A protein surface made largely of loops poses an awkward chemical problem. Aromatic rings, charged side chains and exposed backbone lie close together, so a binder has to cover the nonpolar parts without depriving the polar ones of partners. Such was the site on this target, a bacterial NUDIX domain-containing protein. All structures and binding effects described here were inferred by computation, not observed in an experiment.

The target sequence was: MDTHIRVSTKALILRDNAILLVEYDDETGLHYNMPGGGVELDETLEEALKREMQEETCAEVEVGQPLIITEYEPKRNAFWGGTRHSLTVIFECKLTGDTEPQMPQKPDPNQTAVKWIPLVDLEKVELLPHVTDHILAYANKQENHYPIYLCEPINPDKVQKYL

The starting design, a 63-residue minibinder with two helices joined by a loop, was: GLSFEERLQLRKMEVKHELFNALGKIVAEHADEISPEELEEIKKAGYKLFRAVMKEVEEEFAQ

Co-folded model of the target and the binder:
Amino acid sequence: MDTHIRVSTKALILRDNAILLVEYDDETGLHYNMPGGGVELDETLEEALKREMQEETCAEVEVGQPLIITEYEPKRNAFWGGTRHSLTVIFECKLTGDTEPQMPQKPDPNQTAVKWIPLVDLEKVELLPHVTDHILAYANKQENHYPIYLCEPINPDKVQKYL
Amino acid sequence: GLSFEERLQLRKMEVKHELFNALGKIVAEHADEISPEELEEIKKAGYKLFRAVMKEVEEEFAQ
Repeated sequence: MDTHIRVSTKALILRDNAILLVEYDDETGLHYNMPGGGVELDETLEEALKREMQEETCAEVEVGQPLIITEYEPKRNAFWGGTRHSLTVIFECKLTGDTEPQMPQKPDPNQTAVKWIPLVDLEKVELLPHVTDHILAYANKQENHYPIYLCEPINPDKVQKYL
Repeated sequence: GLSFEERLQLRKMEVKHELFNALGKIVAEHADEISPEELEEIKKAGYKLFRAVMKEVEEEFAQ
């Protein structure tokens, strides 16, 4: 059992009014996440994010400012994540290089796609962590104090308003 | 309008959210009383219940 709080990084990448997401289908159902993953010993958050981008999407990125810092504490949030207490830093990023984001040769278990999701459709998908409103506020330039800190709460009103 | 598959996915999200929000609130209210081993068991039971509920939602939509 790992007793330490895990640190991870995610890339918020916008292009043509769409966001780059990774699609998963596992025991918790169909859901999406921004590309990224855990920070390993002896690498920075930026180095980890670039490595994860290559591993999950084959793409290269330039890492910009931190936008959102989320905390998932497994006893104080729903059963959306595992049992591991985690801290995630979501960075503003832009694609670089010539490789279009795509499924890797050896995808992570349950990864089913790499997709551009139109921002107008973002509220219709299960995005984890639940930061859809904050992504939309960033995209519409409705917030100017970054980074923001969130203790990854469930927001049922956002998920349910299209039903 | 939304396709059949889109409506099904949105309904699944709604039910998933209702279930795990309810379970999560109860766990949070009792967080100091729950050991790491108990949390693992609660999490596993929640996912088993979730999968059973999803099968019922799919059957409901097939009617």

Replacements always refer to the binder. Each mutant was made from, and compared with, the parent sequence, meaning the best design up to that point.

The first mutant combined Gln9Met, Glu14Trp and Ala28Gln, all in helix 1, and in a word the prediction was worse, by a wide margin. Ala28 had shared a backbone hydrogen bond with target Lys75, while Gln9 only grazed target Leu30 and Glu14 had no steady partner. The mutant could not be placed reliably on the target. A longer side chain at 28 may have obstructed a close backbone approach, but the replacements could not be judged separately.

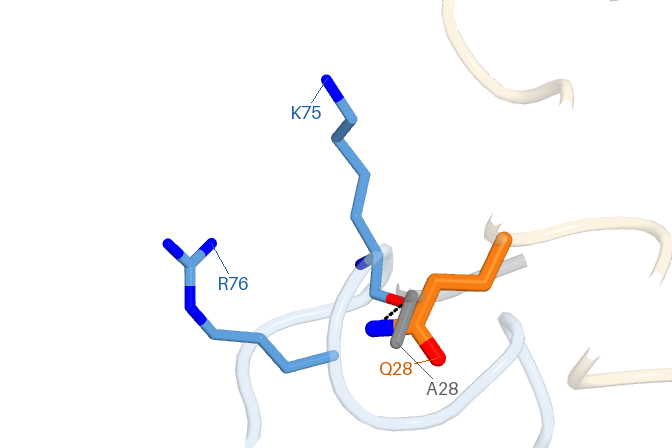
Ala28Gln is shown near target Lys75 and Arg76, with the old side chain gray, the new one orange and the target's residues blue. Throughout, dashed lines are the polar contacts of just the one model drawn; the text counts only contacts that most of the models share.

For Arg11Lys and Glu14Gln in helix 1, with Ala52Glu in helix 2, the computed call was better. Positions 11 and 52 had no steady target contact before or after, and Gln14 merely brushed target Leu163. The gains appeared elsewhere: binder Phe20 met target Thr28, binder Asn21 hydrogen-bonded to target Trp80, and binder Val27 reached target Ala78. The contacts of the replaced residues did not explain the improvement. This mutant became the parent sequence.

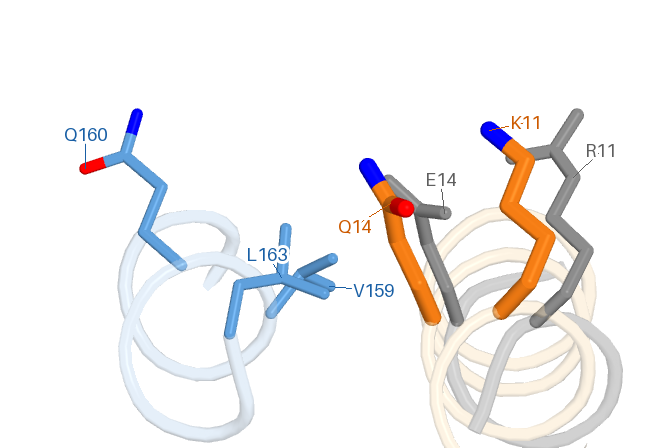
Glu14Gln and Arg11Lys are shown with target Val159, Gln160 and Leu163.

The next change was Ala28Tyr with Gly46Gln, and the predicted verdict was strongly destabilizing for binding. Ala28 had rested against target Arg76 and bonded to the backbone of Lys75, whereas the tyrosine lay against target Pro156. In helix 2, position 46 exchanged a faint contact with target Phe79 for one with Ala78. Binder Leu23 and Val27 both lost target Phe79, although binder Leu39 gained it. Added bulk at one or both small residues probably disturbed the fit around this loop.

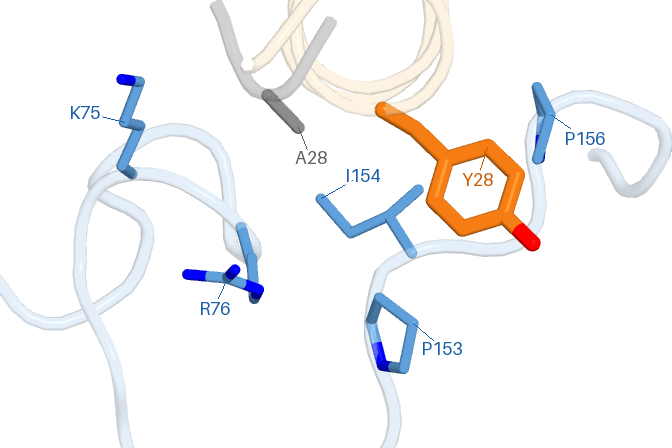
Ala28Tyr is shown with target Lys75, Arg76 and Pro156.

If I had to sum up Lys16Leu with Ile34Leu, I would call the predicted binding much worse. From helix 1, Lys16 had hydrogen-bonded to the backbone of target Thr28 and lain against Thr28 and Trp80. In the binder's loop, Ile34 had bonded to target Lys75 through its own backbone. No dependable bound arrangement emerged for the mutant. Leucine can preserve a backbone bond but has nothing like lysine's amino group, which made position 16 the likelier, though unproven, cause.

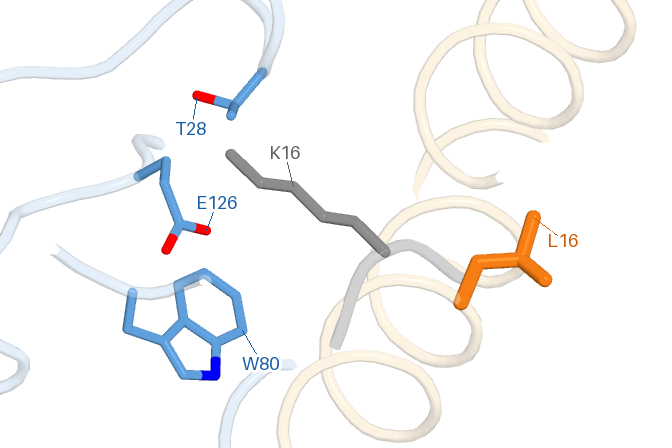
Lys16Leu is laid onto the parent's pose beside target Thr28, Trp80 and Glu126.

On His17Val, Phe20Trp and Tyr47His together, the modelled call was far worse. His17 in helix 1 had touched target Trp80, His130 and Tyr162 and hydrogen-bonded to Glu126; valine kept Trp80 and added Val159. Trp20 retained target Phe79 and Trp80 but lost Thr28. In helix 2, His47 gained a hydrogen bond to target Glu27 while giving up the tyrosine's packing and backbone bond with target Phe79. Any of these losses could have contributed.

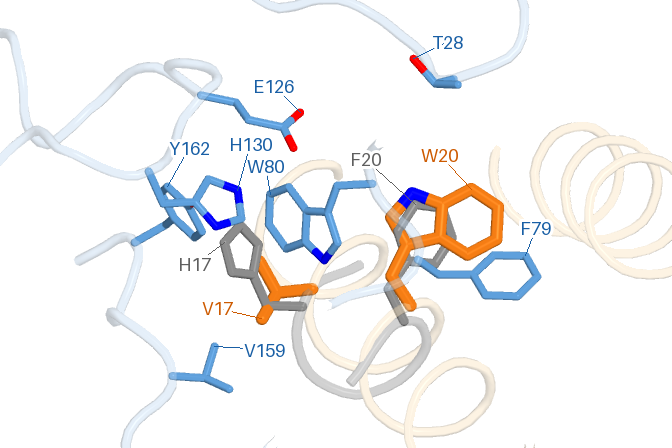
His17Val and Phe20Trp are shown among target Thr28, Phe79, Trp80, Glu126 and His130.

Another mutant carried Pro36Asp and Phe50Tyr in helix 2, and the computed verdict was stabilizing for binding. Asp36 kept the proline's contact with target Met1 and added a salt bridge to target Lys75. Tyr50 stayed against target Thr28 and now hydrogen-bonded to its backbone, as the added hydroxyl allowed. Elsewhere, binder Lys43 gained a bond to the backbone of target Ala78, while binder Ala31 and Tyr47 lost hydrogen bonds. Each replacement added a polar partner while keeping its packing, a plausible reason for their joint success. Both were carried into the new parent sequence.

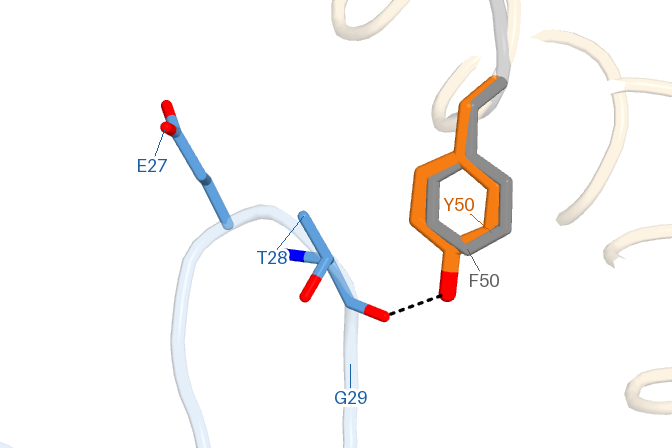
Phe50Tyr is shown beside target Glu27, Thr28 and Gly29.

For Met13Ile, His30Asn and Val53Leu, the one-word summary of the prediction was neutral. Met13 in helix 1 had spanned target Lys124, Val125 and Glu126, and the shorter, branched isoleucine kept the latter two. Positions 30 and 53 had no steady contact in either form, and binder Ile42 picked up target Phe79. The interface changed little, and the parent sequence was retained.

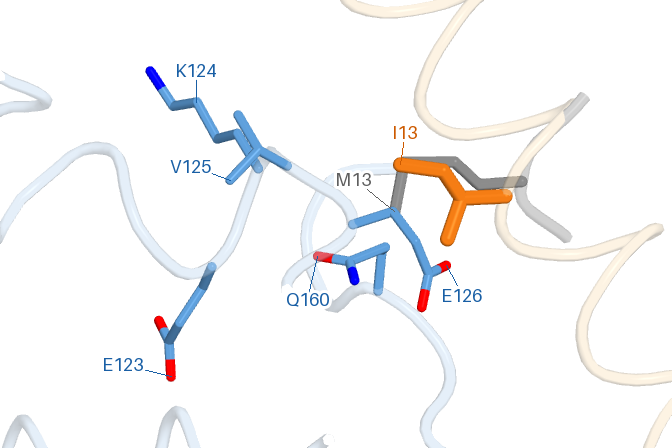
Met13Ile is shown with target Lys124, Val125 and Glu126.

Leu23Pro, Asp36Thr and Leu39Thr together drew a call of far worse predicted binding. Leu23 had leaned on target Phe79, Asp36 had paired with target Lys75, and Leu39 had covered target Pro74. The mutant had no trustworthy placement, so its contacts could not be read. Proline lacks the backbone hydrogen that a helix needs and may have distorted helix 1, while the threonines removed a charge and some nonpolar surface from helix 2.

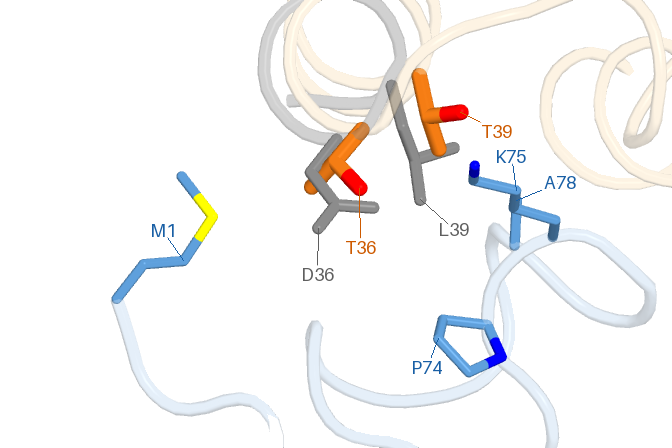
Asp36Thr and Leu39Thr are laid onto the parent's pose near target Met1, Pro74 and Lys75.

Met13Ile and His30Asn then appeared as a pair, and the modelled verdict was neutral for binding. Ile13 again lost target Lys124 and held Val125 and Glu126, this time also reaching Val159, while Asn30 found no steady partner. Leaving out Val53Leu thus made no evident difference, and position 13 seemed to accept either nonpolar side chain. Neither replacement was carried forward.

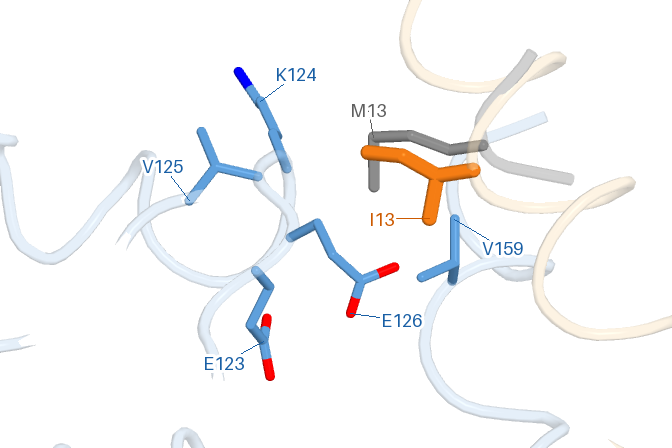
Met13Ile is shown with target Lys124, Val125, Glu126 and Val159.

Summed up briefly, Phe20Val with Glu37Arg was predicted to be much worse. Val20 still touched target Phe79 and Trp80 but fell short of Thr28. Binder Lys16 also lost its packing against target Thr28, and binder Asn21 its bond to target Trp80, and new contacts elsewhere did not compensate. Since position 37 made no steady contact, the missing ring was the more likely explanation, although reversing a charge can act at a distance.

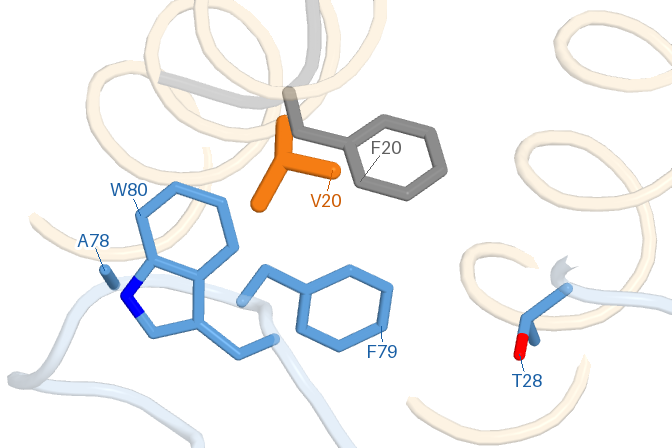
Phe20Val is shown with target Thr28, Phe79 and Trp80.

For Asn21Val with Leu39Glu, the computed call was far worse. Valine could not reproduce the asparagine's hydrogen bond to target Trp80 and instead touched Pro153. Glu39 left target Pro74 for Phe79, putting a charged side chain against a nonpolar ring, generally a poor match. The binder as a whole shifted, and its His17 lost both the packing against target Trp80 and the bond to Glu126, so the damage probably extended beyond the replaced residues.

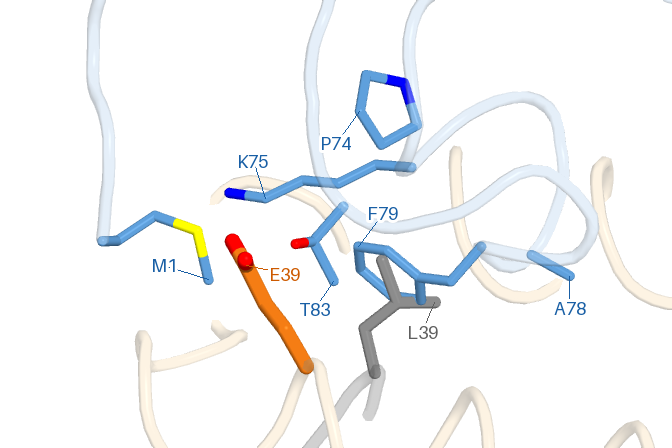
Leu39Glu is shown with target Pro74, Lys75 and Phe79.

With His17Arg, Tyr50Met and Arg51Gln as the change, the predicted verdict was destabilizing for binding. Arg17 kept target Trp80 and formed a salt bridge with Glu126, but lost His130. Met50 stayed against target Thr28 without the tyrosine's hydrogen bond. Gln51 bonded to the backbone of target Glu27, a residue the arginine had only grazed. The new polar contacts apparently did not repay the losses, which also included binder Phe20's contact with target Thr28.

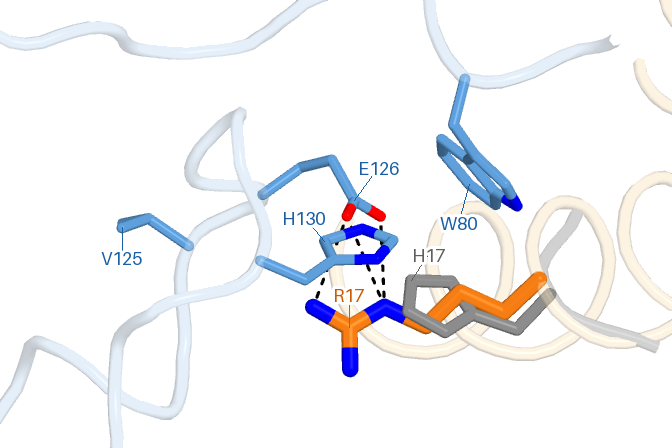
His17Arg is shown with target Trp80, Glu126 and His130.

If I had to put Leu23Gln with Val27Asn in a word, the prediction was worse, and greatly so. Gln23 remained against target Phe79, but Asn27 only skimmed target Lys75 and Phe79, where valine had sat against Lys75 and Ala78. Binder Lys43 also lost its hold on target Ala78. Amides are costly to remove from water unless they find hydrogen-bond partners, which may be why they suited this face of helix 1 poorly.

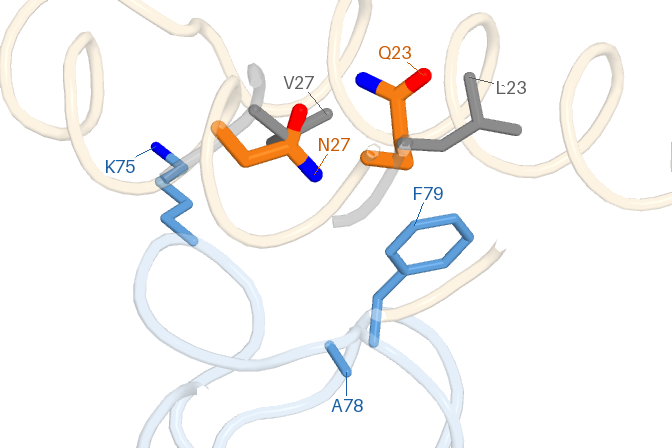
Val27Asn and Leu23Gln are shown with target Lys75, Ala78 and Phe79.

Phe20Met with Tyr50Ser received a modelled call of far worse. Met20 kept target Phe79 and Trp80 but not Thr28, and the small Ser50 lost both the packing and the hydrogen bond that tyrosine had made there. Binder Lys16 stopped packing against the same threonine. Both helices had therefore loosened their grip on one target residue, a reasonable explanation for so large a decline.

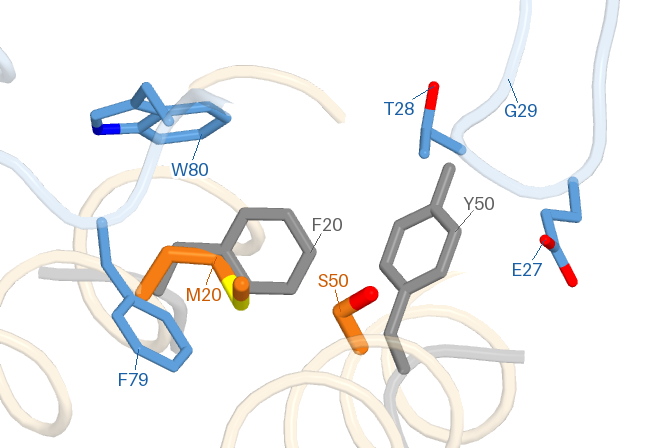
Phe20Met and Tyr50Ser are shown with target Thr28, Phe79 and Trp80.

A mutant in helix 2 combined Asp36Val, Glu37Tyr and Lys43Leu, and the computed verdict was severely destabilizing for binding. Lys43 had hydrogen-bonded to the backbone of target Ala78, Gly81 and Gly82, a setting well suited to an amino group. Leucine offered only packing, against target Phe79 and Gly82. Val36 lost target Met1 and the salt bridge to Lys75, and position 37 remained without a partner. The binder shifted, plausibly because these polar anchors were gone.

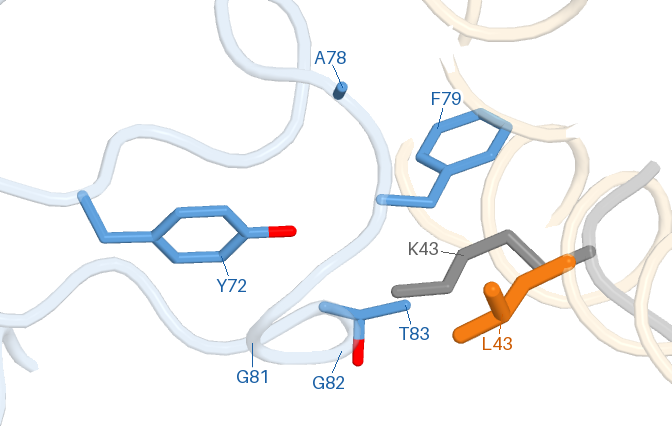
Lys43Leu is shown with target Ala78, Phe79, Gly81 and Gly82.

The word for Leu10Gln, Ser35Tyr and Tyr47Asn, as predicted, was worse. In helix 1, Gln10 gave up the leucine's contact with target Lys124, while loop position 35 only brushed target Lys75 in either form. Asn47 hydrogen-bonded to target Glu27 but could not cover Glu27, Thr28 and Phe79 as the ring had. As with histidine earlier, a new bond at 47 came with less packing, though neither replacement was tested alone.

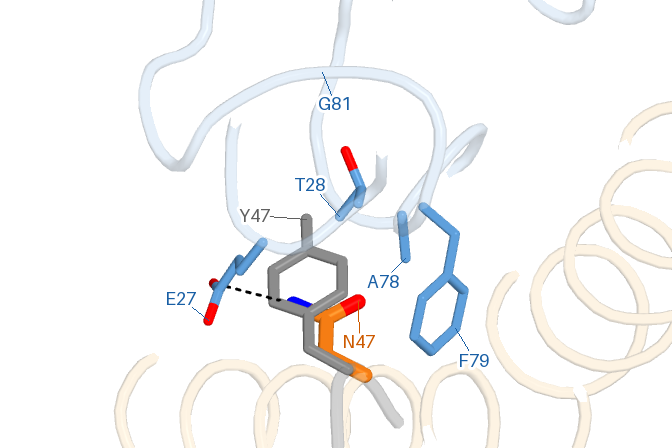
Tyr47Asn is shown with target Glu27, Thr28 and Phe79.

On Gly24Val with Val27Asp in helix 1, the call was far worse predicted binding. Gly24 had just reached target Phe79, and Val27 had nestled against target Lys75 and Ala78. The mutant yielded no convincing complex. Valine may have crowded the space at 24, and aspartate at 27 may have put a charge where nonpolar contact was needed, despite the target's nearby lysine.

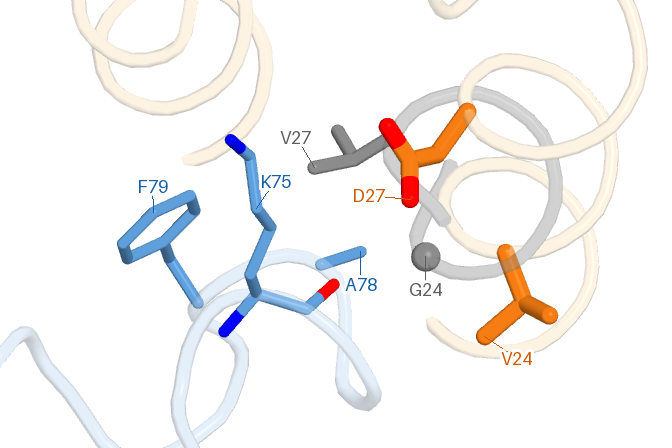
Val27Asp and Gly24Val are shown with target Lys75, Ala78 and Phe79.

For the mutant carrying Phe20Tyr and Val27Tyr, the modelled verdict was strongly destabilizing for binding. Tyr20 kept target Phe79 and Trp80 but lost Thr28, just as tryptophan, valine and methionine had. Tyr27 preserved the valine's partners, target Lys75 and Ala78, yet binder Ala28 and Ala31 both came away from target Arg76. The hydroxyl at 20 or the bulk at 27 may have spoiled a close fit, and the parent sequence stood.

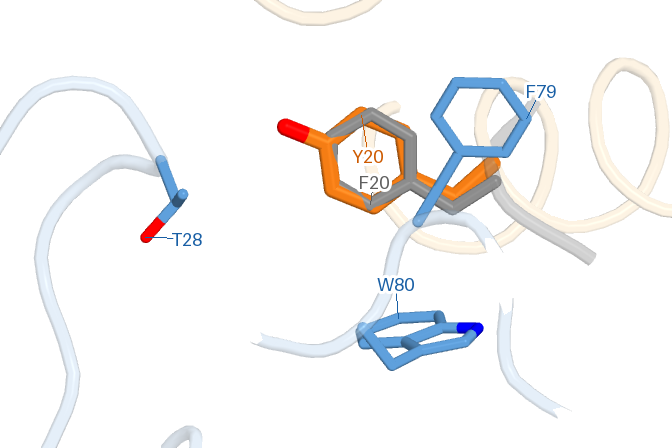
Phe20Tyr is shown with target Thr28, Phe79 and Trp80.

The best design overall carried Arg11Lys, Glu14Gln, Pro36Asp, Phe50Tyr and Ala52Glu. It was predicted to be far better than the starting design, and its interface was modelled with confidence.

Its sequence was: GLSFEERLQLKKMQVKHELFNALGKIVAEHADEISDEELEEIKKAGYKLYREVMKEVEEEFAQ

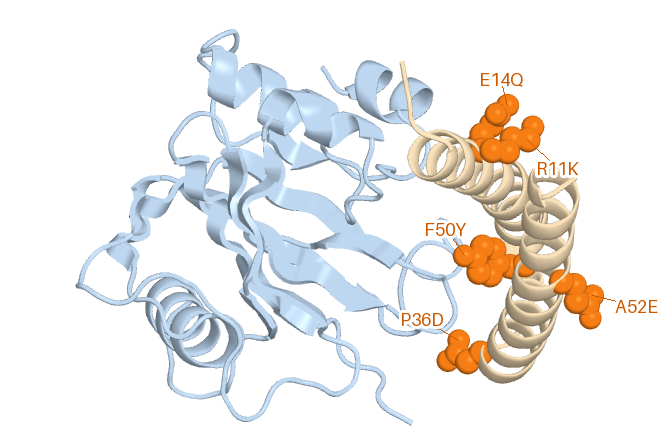
The whole final complex is shown with the target pale blue, the binder pale orange and the side chains that differ from the start as orange spheres.

The predictions favored a binder that covered target Thr28, Phe79 and Trp80 and supplied polar partners around them, although grouped replacements left each position's role an inference. At binder position 20, phenylalanine was the only side chain tried that reached all three. Around it, the favored binder had aliphatic residues at 10, 23, 27 and 39, methionine or isoleucine at 13, and tyrosine at 47. Its polar contacts ran from Lys16 and Tyr50 to the backbone of target Thr28, from His17 to target Glu126, from Asn21 to target Trp80, and from Lys43 to the backbone around target Phe79. Binder Asp32 and Asp36 answered the charges of target Arg76 and Lys75.

The predictions disfavored mutants that enlarged the small binder residues at 24, 28 and 46, put proline within helix 1, made the aliphatic positions polar, or exchanged hydrogen-bonding side chains for purely nonpolar ones. A new polar contact fared best when the packing already present at that position was kept.